# Ferritin and a 64-residue minibinder: learning an interface one round at a time

The target is ferritin.

Target sequence: MKDLLRHRTSLKEEIEILLNNQVKMEAEASAKYLAMASWCDRNGYLKSSAYFLRQADEEREHMMKIFNYILTVGGTAISPEVPAVKQEYPTFRSVFETALQSEISVTQSINRIVTASRKEEDYATEAFLDWFVKEQVEEEDNARRTLELFDVIGEEGTGRYFIDKEIGKLNGGDA

Starting binder sequence: RRVLGDDATEADVIRAGYDILGDDDFLLRIFGDVFNYAKENLPEDEFFERMREILERFRKLKSR

The predicted pose of the binder on its target:
Amino acid sequence: MKDLLRHRTSLKEEIEILLNNQVKMEAEASAKYLAMASWCDRNGYLKSSAYFLRQADEEREHMMKIFNYILTVGGTAISPEVPAVKQEYPTFRSVFETALQSEISVTQSINRIVTASRKEEDYATEAFLDWFVKEQVEEEDNARRTLELFDVIGEEGTGRYFIDKEIGKLNGGDA
Amino acid sequence: RRVLGDDATEADVIRAGYDILGDDDFLLRIFGDVFNYAKENLPEDEFFERMREILERFRKLKSR
């Protein structure tokens, strides 16, 4: 039976495994953003909380995009396990520093799958991943931009609430 | 090196912002928000002192 399923798809098992690992990584990213939203809310940064809720929704959309691609190309998509994510942050700024590092890790993971896809001559998967390669350029840029707010405004005193308001305007947020 | 002279006007502040930030639409919008907030909420001398500080931070950021 396994051999018959392989004859029904050009997707190589190695690439299928990498894509399923990426589904898990995107699910983890969504969970990380939920934890950041919760931390922001309980610390009085309500606009940043809303921002991270929107980010969590987008990462779930990224997860589903890969999950559906695996199904479309005749692979077996696996519902991922999501391990516990960090819940506590030492500072308001450190939440966004962590978000940037998470986005960098996602970029690196996508790039490794692109390399593997080229090596296996899986050009359909490479073409599919082009969307993610371009998306990650914007995700990292947006994450760096949030840290620039801390650099320019400063989180001391009322500055932190000014930063929270500016964060709230990002990614479709209202002023 | 001071970004603004001691006799700077609001127009000088705006010009300095555009000179430093160029066509960086994101930071230009942040600059505008900071400018409007400071103008509406600070006495004139505190406004210029705050804007001088902010402009220096923008300049430092853009120099990297």

Everything below, structures and outcomes alike, is computed by a structure prediction model rather than measured, and may not reflect real binding.

1. The binder bearing G5D + L27Q + D33R is predicted to engage the target less tightly than the running best, here the starting design, does. Position 5 is in a loop and has no steady contact with the target before or after. On helix 2, Leu27 only grazes the target's Arg145 and Glu148, while Gln27 hydrogen-bonds to Glu148. Asp33, also on helix 2, pairs with the target's Lys169 but sits near its Glu166, a like charge. Arg33 reverses this, pairing with Glu166 and crowding Lys169. One plausible reading is that the swap exchanges one charge conflict for another and gains little. The starting design stays the running best.

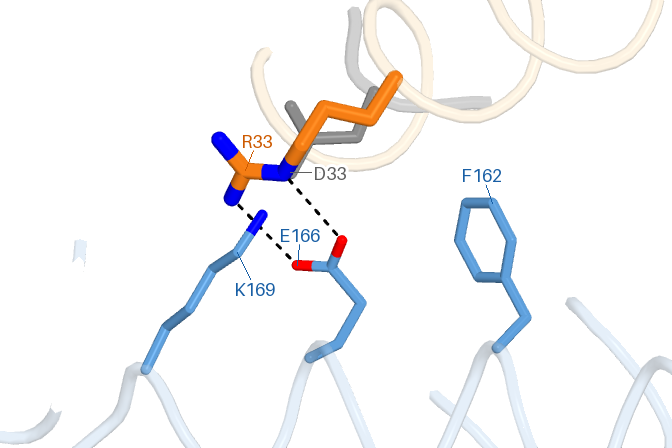
Close-up of D33R, with the old side chain in gray, the new one in orange and the target's Phe162, Glu166 and Lys169 in blue. These views use one predicted model apiece and draw its polar contacts as dashes; the description keeps to bonds found in a majority of the models.

2. Against the running best, F26K + Y37V + F58A likely loses on binding, and by a large margin. Phe26, on helix 2, lies against the target's Arg145 and Leu149. Tyr37, further along that helix, covers the target's Phe162, and Phe58 on helix 3 covers its Val152. With all three changed, the model no longer settles on a reliable docked arrangement, so there are no new contacts to compare. The likely problem is the loss of aromatic surface at three places at once, though the round can't say which matters most. None of the changes is kept.

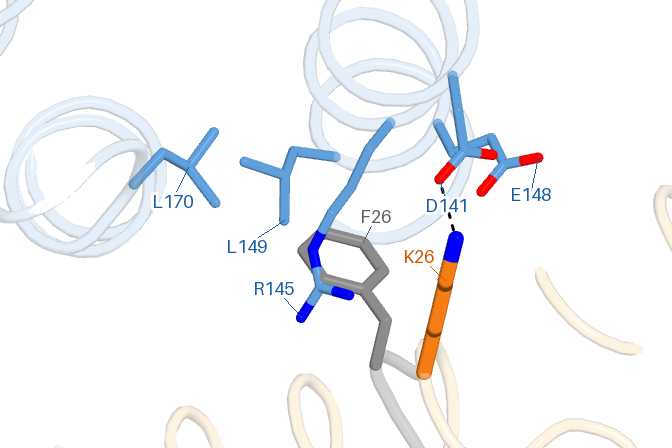
Close-up of F26K, with the target's Asp141, Arg145, Glu148, Leu149 and Leu170.

3. For the variant with D24N + I30L, the predicted verdict is strongly destabilizing for binding. Asp24, in the loop before helix 2, forms a salt bridge with the target's Arg145. Asn24 is similar in size but has no charge. Ile30, on helix 2, rests on the target's Leu149 and Glu166, and leucine is an equally greasy side chain with a different shape. The model again gives no dependable placement for the variant. Losing the charge opposite Arg145 may contribute, but the two changes can't be separated. The running best is unchanged.

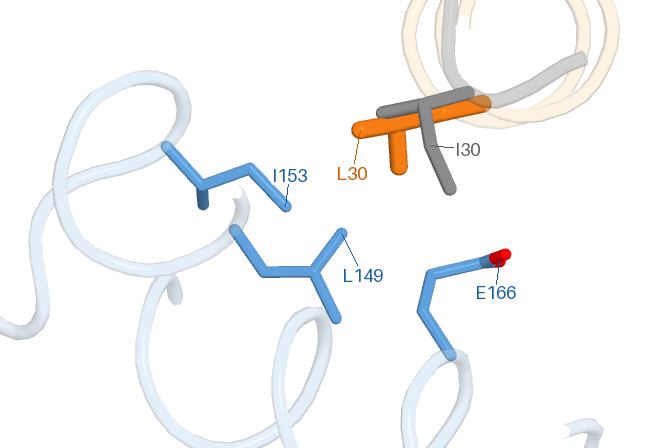
Close-up of I30L, with the target's Leu149, Ile153 and Glu166.

4. Against the running best, the L21V + V34I variant wins on predicted affinity. Position 21, on helix 1, has no steady contact with the target in either version. Val34, on helix 2, touches the target's Phe162, and the larger Ile34 reaches both Phe162 and Ile153. Nearby, Asp33 now also touches Phe162 and Leu61 touches Val152, while Ile54 loses its contact with Val152 and Arg57 its hydrogen bond to that residue's backbone. The extra greasy surface at position 34 is a likely contributor, although L21V came along with it. Both changes carry forward, so the running best now has Val21 and Ile34.

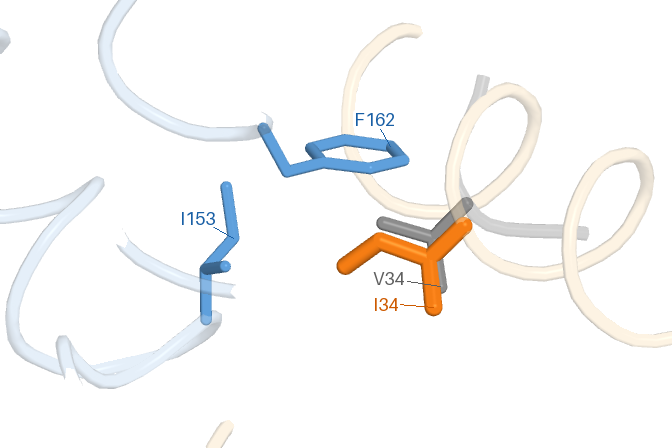
Close-up of V34I, with the target's Ile153 and Phe162.

5. With R29D + R50Y, the binder is expected to bind the target worse. Arg29, on helix 2, forms a salt bridge with the target's Glu166, despite having Lys169 nearby. Asp29 makes no steady contact. Arg50, on helix 3, has only a light touch on the target's Ile153 and Glu156, and Tyr50 loses even that. Arg57 also gives up its salt bridge with Glu156, while gaining a hydrogen bond to the backbone of Val152. A negative side chain can't pair with Glu166, which probably accounts for part of the loss. Neither change is kept.

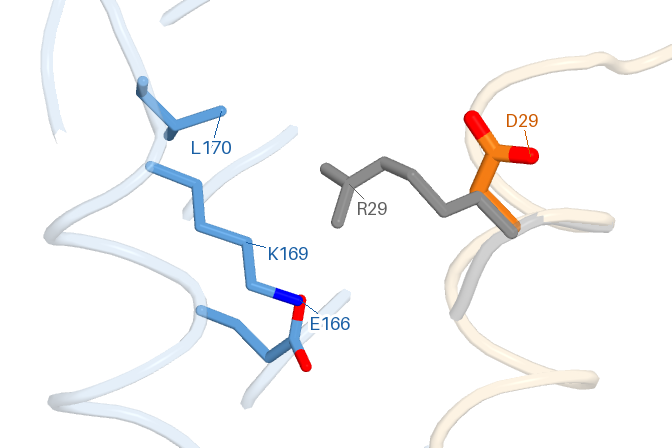
Close-up of R29D, with the target's Glu166, Lys169 and Leu170.

6. The binder bearing D24L + Y37F + R64H is predicted to engage the target far less tightly than the running best does. Leu24 can't replace the salt bridge between Asp24 and the target's Arg145. Y37F merely removes a hydroxyl from a ring lying on the target's Phe162, and Arg64, in the loop at the end of the chain, has no steady contact to lose. No trustworthy pose emerges for the variant. The missing charge at position 24 is a reasonable suspect, not a proven one. The running best stands.

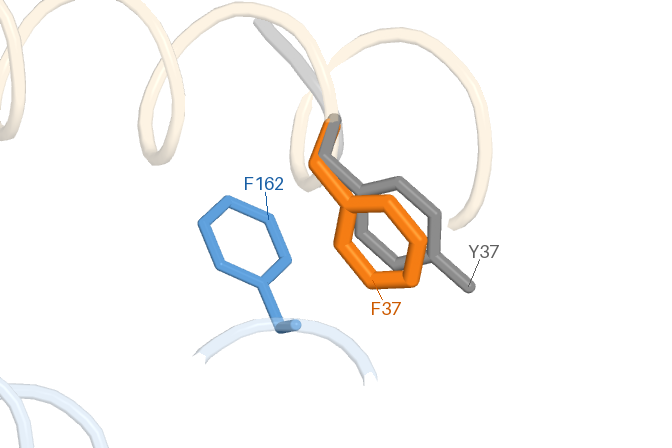
Close-up of Y37F, with the target's Phe162.

7. Against the running best, F26M + E53K likely loses on binding, again heavily. Met26 is greasy like Phe26 but has no aromatic ring to lay on the target's Arg145 and Leu149. Glu53, on helix 3, sits near the target's Glu156, a like charge, so Lys53 would seem to suit the spot better. Even so, the model can't place the variant with confidence. The lost ring may outweigh any relief at position 53, but the paired changes leave that open. Both are dropped.

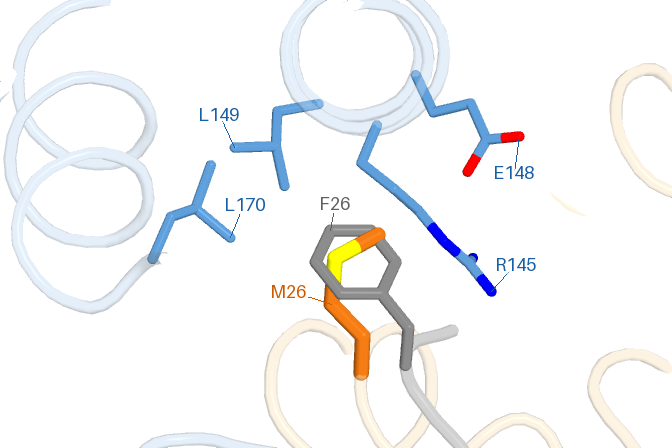
Close-up of F26M, with the target's Arg145, Glu148, Leu149 and Leu170.

8. The variant with L61R + R64N is predicted to be strongly destabilizing for binding. Leu61, on helix 3, touches the target's Glu148 and Val152. Arg61 keeps both contacts and adds a salt bridge with Glu148, while position 64 has no steady contact either way. The hydrogen bond from Arg57 shifts from the backbone of the target's Ile153 to that of Asp151. On paper this looks like a fair trade, so the contacts don't explain the size of the drop. The running best keeps Leu61 and Arg64.

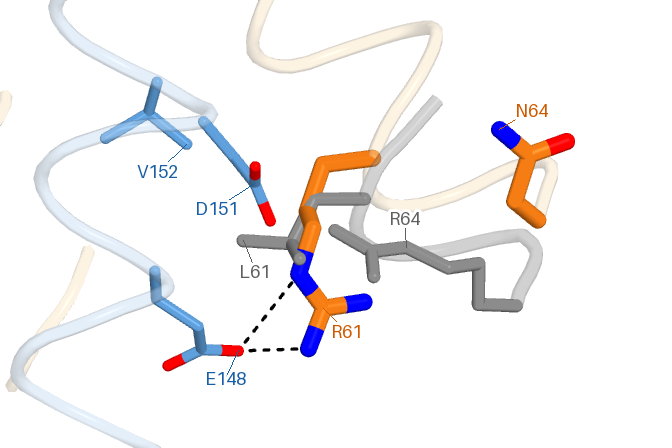
Close-up of L61R and R64N, with the target's Glu148, Asp151 and Val152.

9. Against the running best, the F26H + I30V + R64W variant loses on predicted affinity by a wide margin. His26 has a smaller, more polar ring than the Phe26 that covers the target's Arg145 and Leu149. Val30 is a slightly trimmed Ile30, and Trp64 replaces an arginine with no steady contact. The model finds no convincing arrangement on the target. The weaker greasy contact at position 26 may be the main cost, though three changes are tangled together. None is adopted.

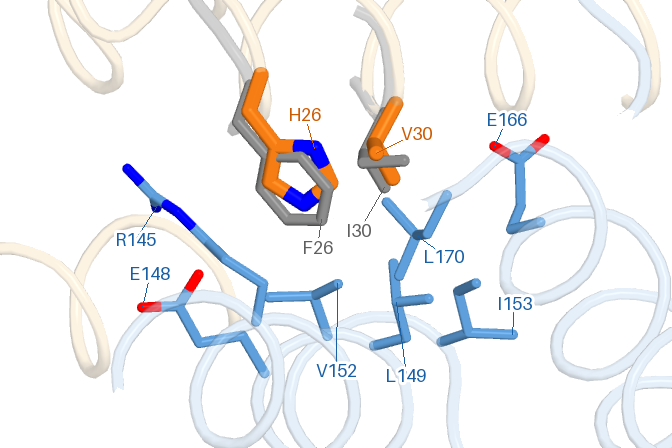
Close-up of F26H and I30V, with the target's Arg145, Glu148, Leu149, Val152, Ile153, Glu166 and Leu170.

10. With R29I + R57I + R64N, the binder is expected to bind the target much worse. Arg29 pairs with the target's Glu166. Arg57, on helix 3, does several jobs: it pairs with Glu156, hydrogen-bonds to the backbone of Ile153 and lies along Val152. Isoleucine can offer greasy contact but neither charge nor side-chain hydrogen bonds. The predicted complex loses its definition, plausibly because two salt bridges become impossible. The running best is unchanged.

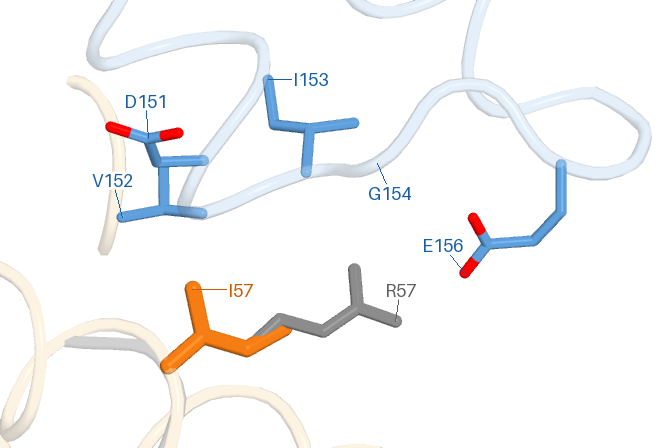
Close-up of R57I, laid onto the earlier design's pose, with the target's Asp151, Val152, Ile153, Gly154 and Glu156.

11. The binder bearing R29D + D33F is predicted to engage the target far less tightly than the running best does. Asp29 can't pair with the target's Glu166 as Arg29 does, and Phe33 can't pair with Lys169 as Asp33 does. Phe33 could in principle add greasy contact near the target's Phe162, but no reliable pose shows it doing so. Losing both charge pairs is the simplest explanation, and the round doesn't divide the blame. Both changes are discarded.

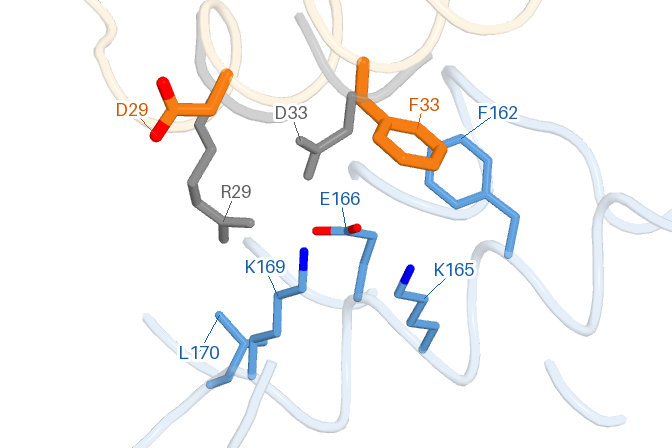
Close-up of D33F and R29D, with the target's Phe162, Lys165, Glu166, Lys169 and Leu170.

12. Against the running best, F26L + L27E likely loses on binding, and badly. Leu26 keeps the greasy character of Phe26 without its ring. Glu27 replaces a leucine that just brushes the target's Arg145 and Glu148, putting a negative charge near one partner and one rival. The model offers no dependable contacts for the variant. The smaller side chain at position 26 may be to blame, but L27E can't be excluded. The running best remains.

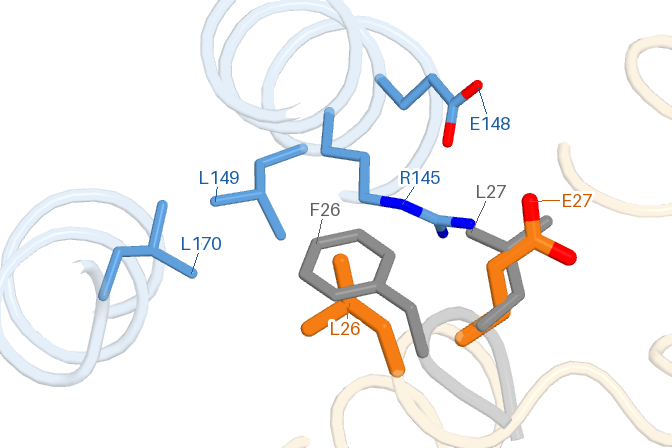
Close-up of F26L and L27E, with the target's Arg145, Glu148, Leu149 and Leu170.

13. For the variant with F26E + I30K + R57Y, the predicted verdict is strongly destabilizing for binding. The first two changes put charges where Phe26 and Ile30 rest on the target's Leu149. The third removes the arginine that pairs with the target's Glu156. No credible docked arrangement survives. Charge in a greasy contact is a likely cost, as is the lost salt bridge, with no way to rank them here. Nothing carries forward.

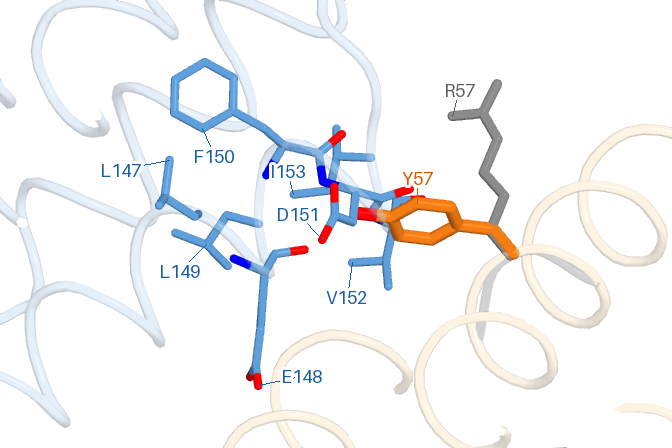
Close-up of R57Y, laid onto the earlier design's pose, with the target's Leu147, Glu148, Leu149, Phe150, Asp151, Val152 and Ile153.

14. Against the running best, the F26L + L27H + F58L variant loses on predicted affinity, again by a lot. This time the pose holds. Leu26 still touches the target's Arg145 and Leu149, Leu58 still touches Val152, and His27 gains a hydrogen bond to Glu148. Elsewhere, Ile34 loses Ile153 and Leu61 loses Val152. Replacing two aromatic rings with smaller side chains may thin the contact even where the same neighbors remain. The running best keeps Phe26, Leu27 and Phe58.

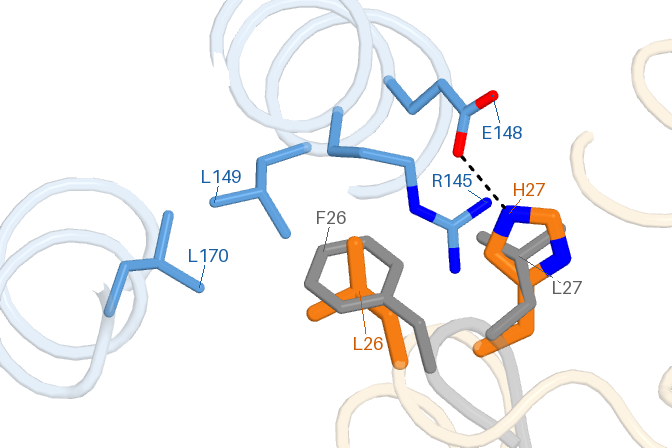
Close-up of F26L and L27H, with the target's Arg145, Glu148, Leu149 and Leu170.

15. With F26Y + I54F + L61H, the binder is expected to bind the target much worse. Tyr26 keeps the contacts of Phe26 and adds a hydrogen bond to the backbone of the target's Arg145. Phe54, on helix 3, reaches Ile153, where Ile54 only grazes Val152. His61 hydrogen-bonds to Glu148 and also touches Asp151 and Val152. Against that, Ile34 loses its contact with Ile153, and Asp24 ends up near Glu148, a like charge. These losses look too small to explain the result. No change is kept.

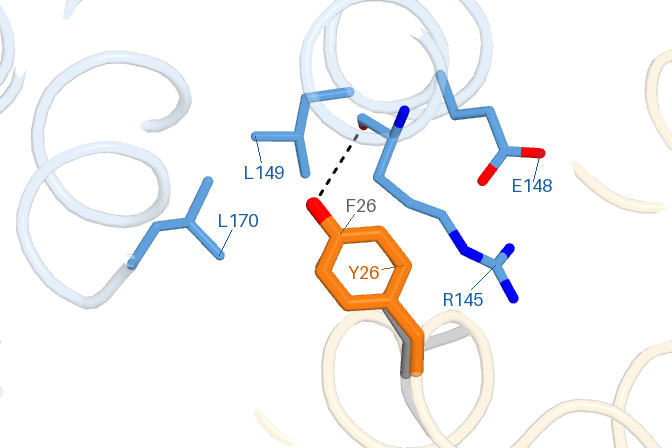
Close-up of F26Y, with the target's Arg145, Glu148, Leu149 and Leu170.

16. The binder bearing Y18R + I30V + Y37E is predicted to engage the target more tightly than the running best does. Position 18, on helix 1, has no steady contact before or after. Val30 still touches the target's Leu149 but gives up Glu166. Glu37 continues to touch Phe162, as Tyr37 did. No contact is gained at the changed positions, so the contacts don't explain the improvement, and the round can't say which of the three changes is responsible. All three join Val21 and Ile34 in the new running best.

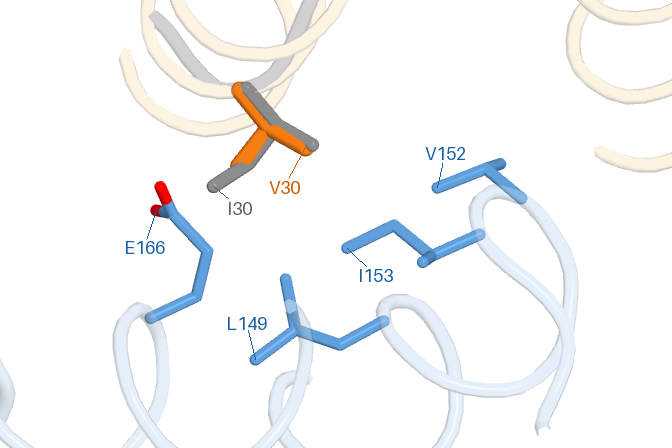
Close-up of I30V, with the target's Leu149, Val152, Ile153 and Glu166.

That last design is the overall best, predicted to bind far better than the starting one. It carries Y18R + L21V + I30V + V34I + Y37E.

Final binder sequence: RRVLGDDATEADVIRAGRDIVGDDDFLLRVFGDIFNEAKENLPEDEFFERMREILERFRKLKSR

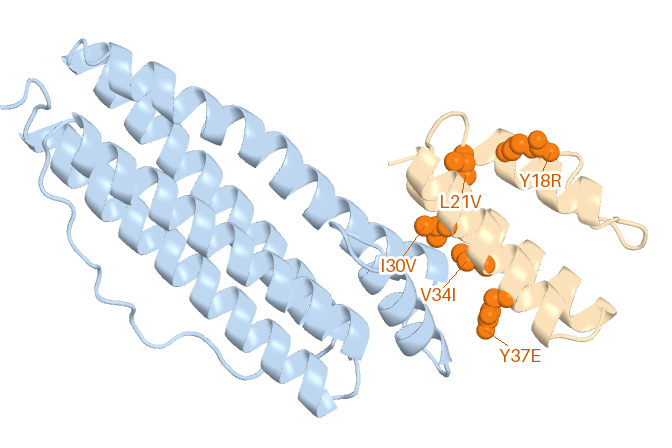
The whole final complex, with the target in pale blue, the binder in pale orange and the side chains that differ from the start as orange spheres.

What does this target want from a binder? The predictions favor greasy contacts framed by well-matched charges. Position 26 is the clearest case: phenylalanine covers the target's Arg145 and Leu149, and every round that replaced it lost heavily, even with leucine or tyrosine, though always alongside other changes. Position 34 favors isoleucine, which reaches Phe162 and Ile153. Position 30 accepts isoleucine or valine against Leu149, while leucine and lysine appeared only in losing combinations. Phe58 and Leu61 are best kept over Val152, since polar replacements at 61 lost even when their contacts looked good.

Among the charges, the predictions favor aspartate at 24 facing Arg145, arginine at 29 facing Glu166, aspartate at 33 facing Lys169, and arginine at 57 facing Glu156. Changes at these positions never appeared in a winning round, but none was tested alone. Arg64 is also worth keeping, as it pairs with the target's Asp151 in the final model. Position 37 is more forgiving than it looks, with glutamate part of the best design. The things to avoid are charge at positions 26 and 30, reversed or missing charges at the salt bridges, and the assumption that one more hydrogen bond will improve the predicted binding.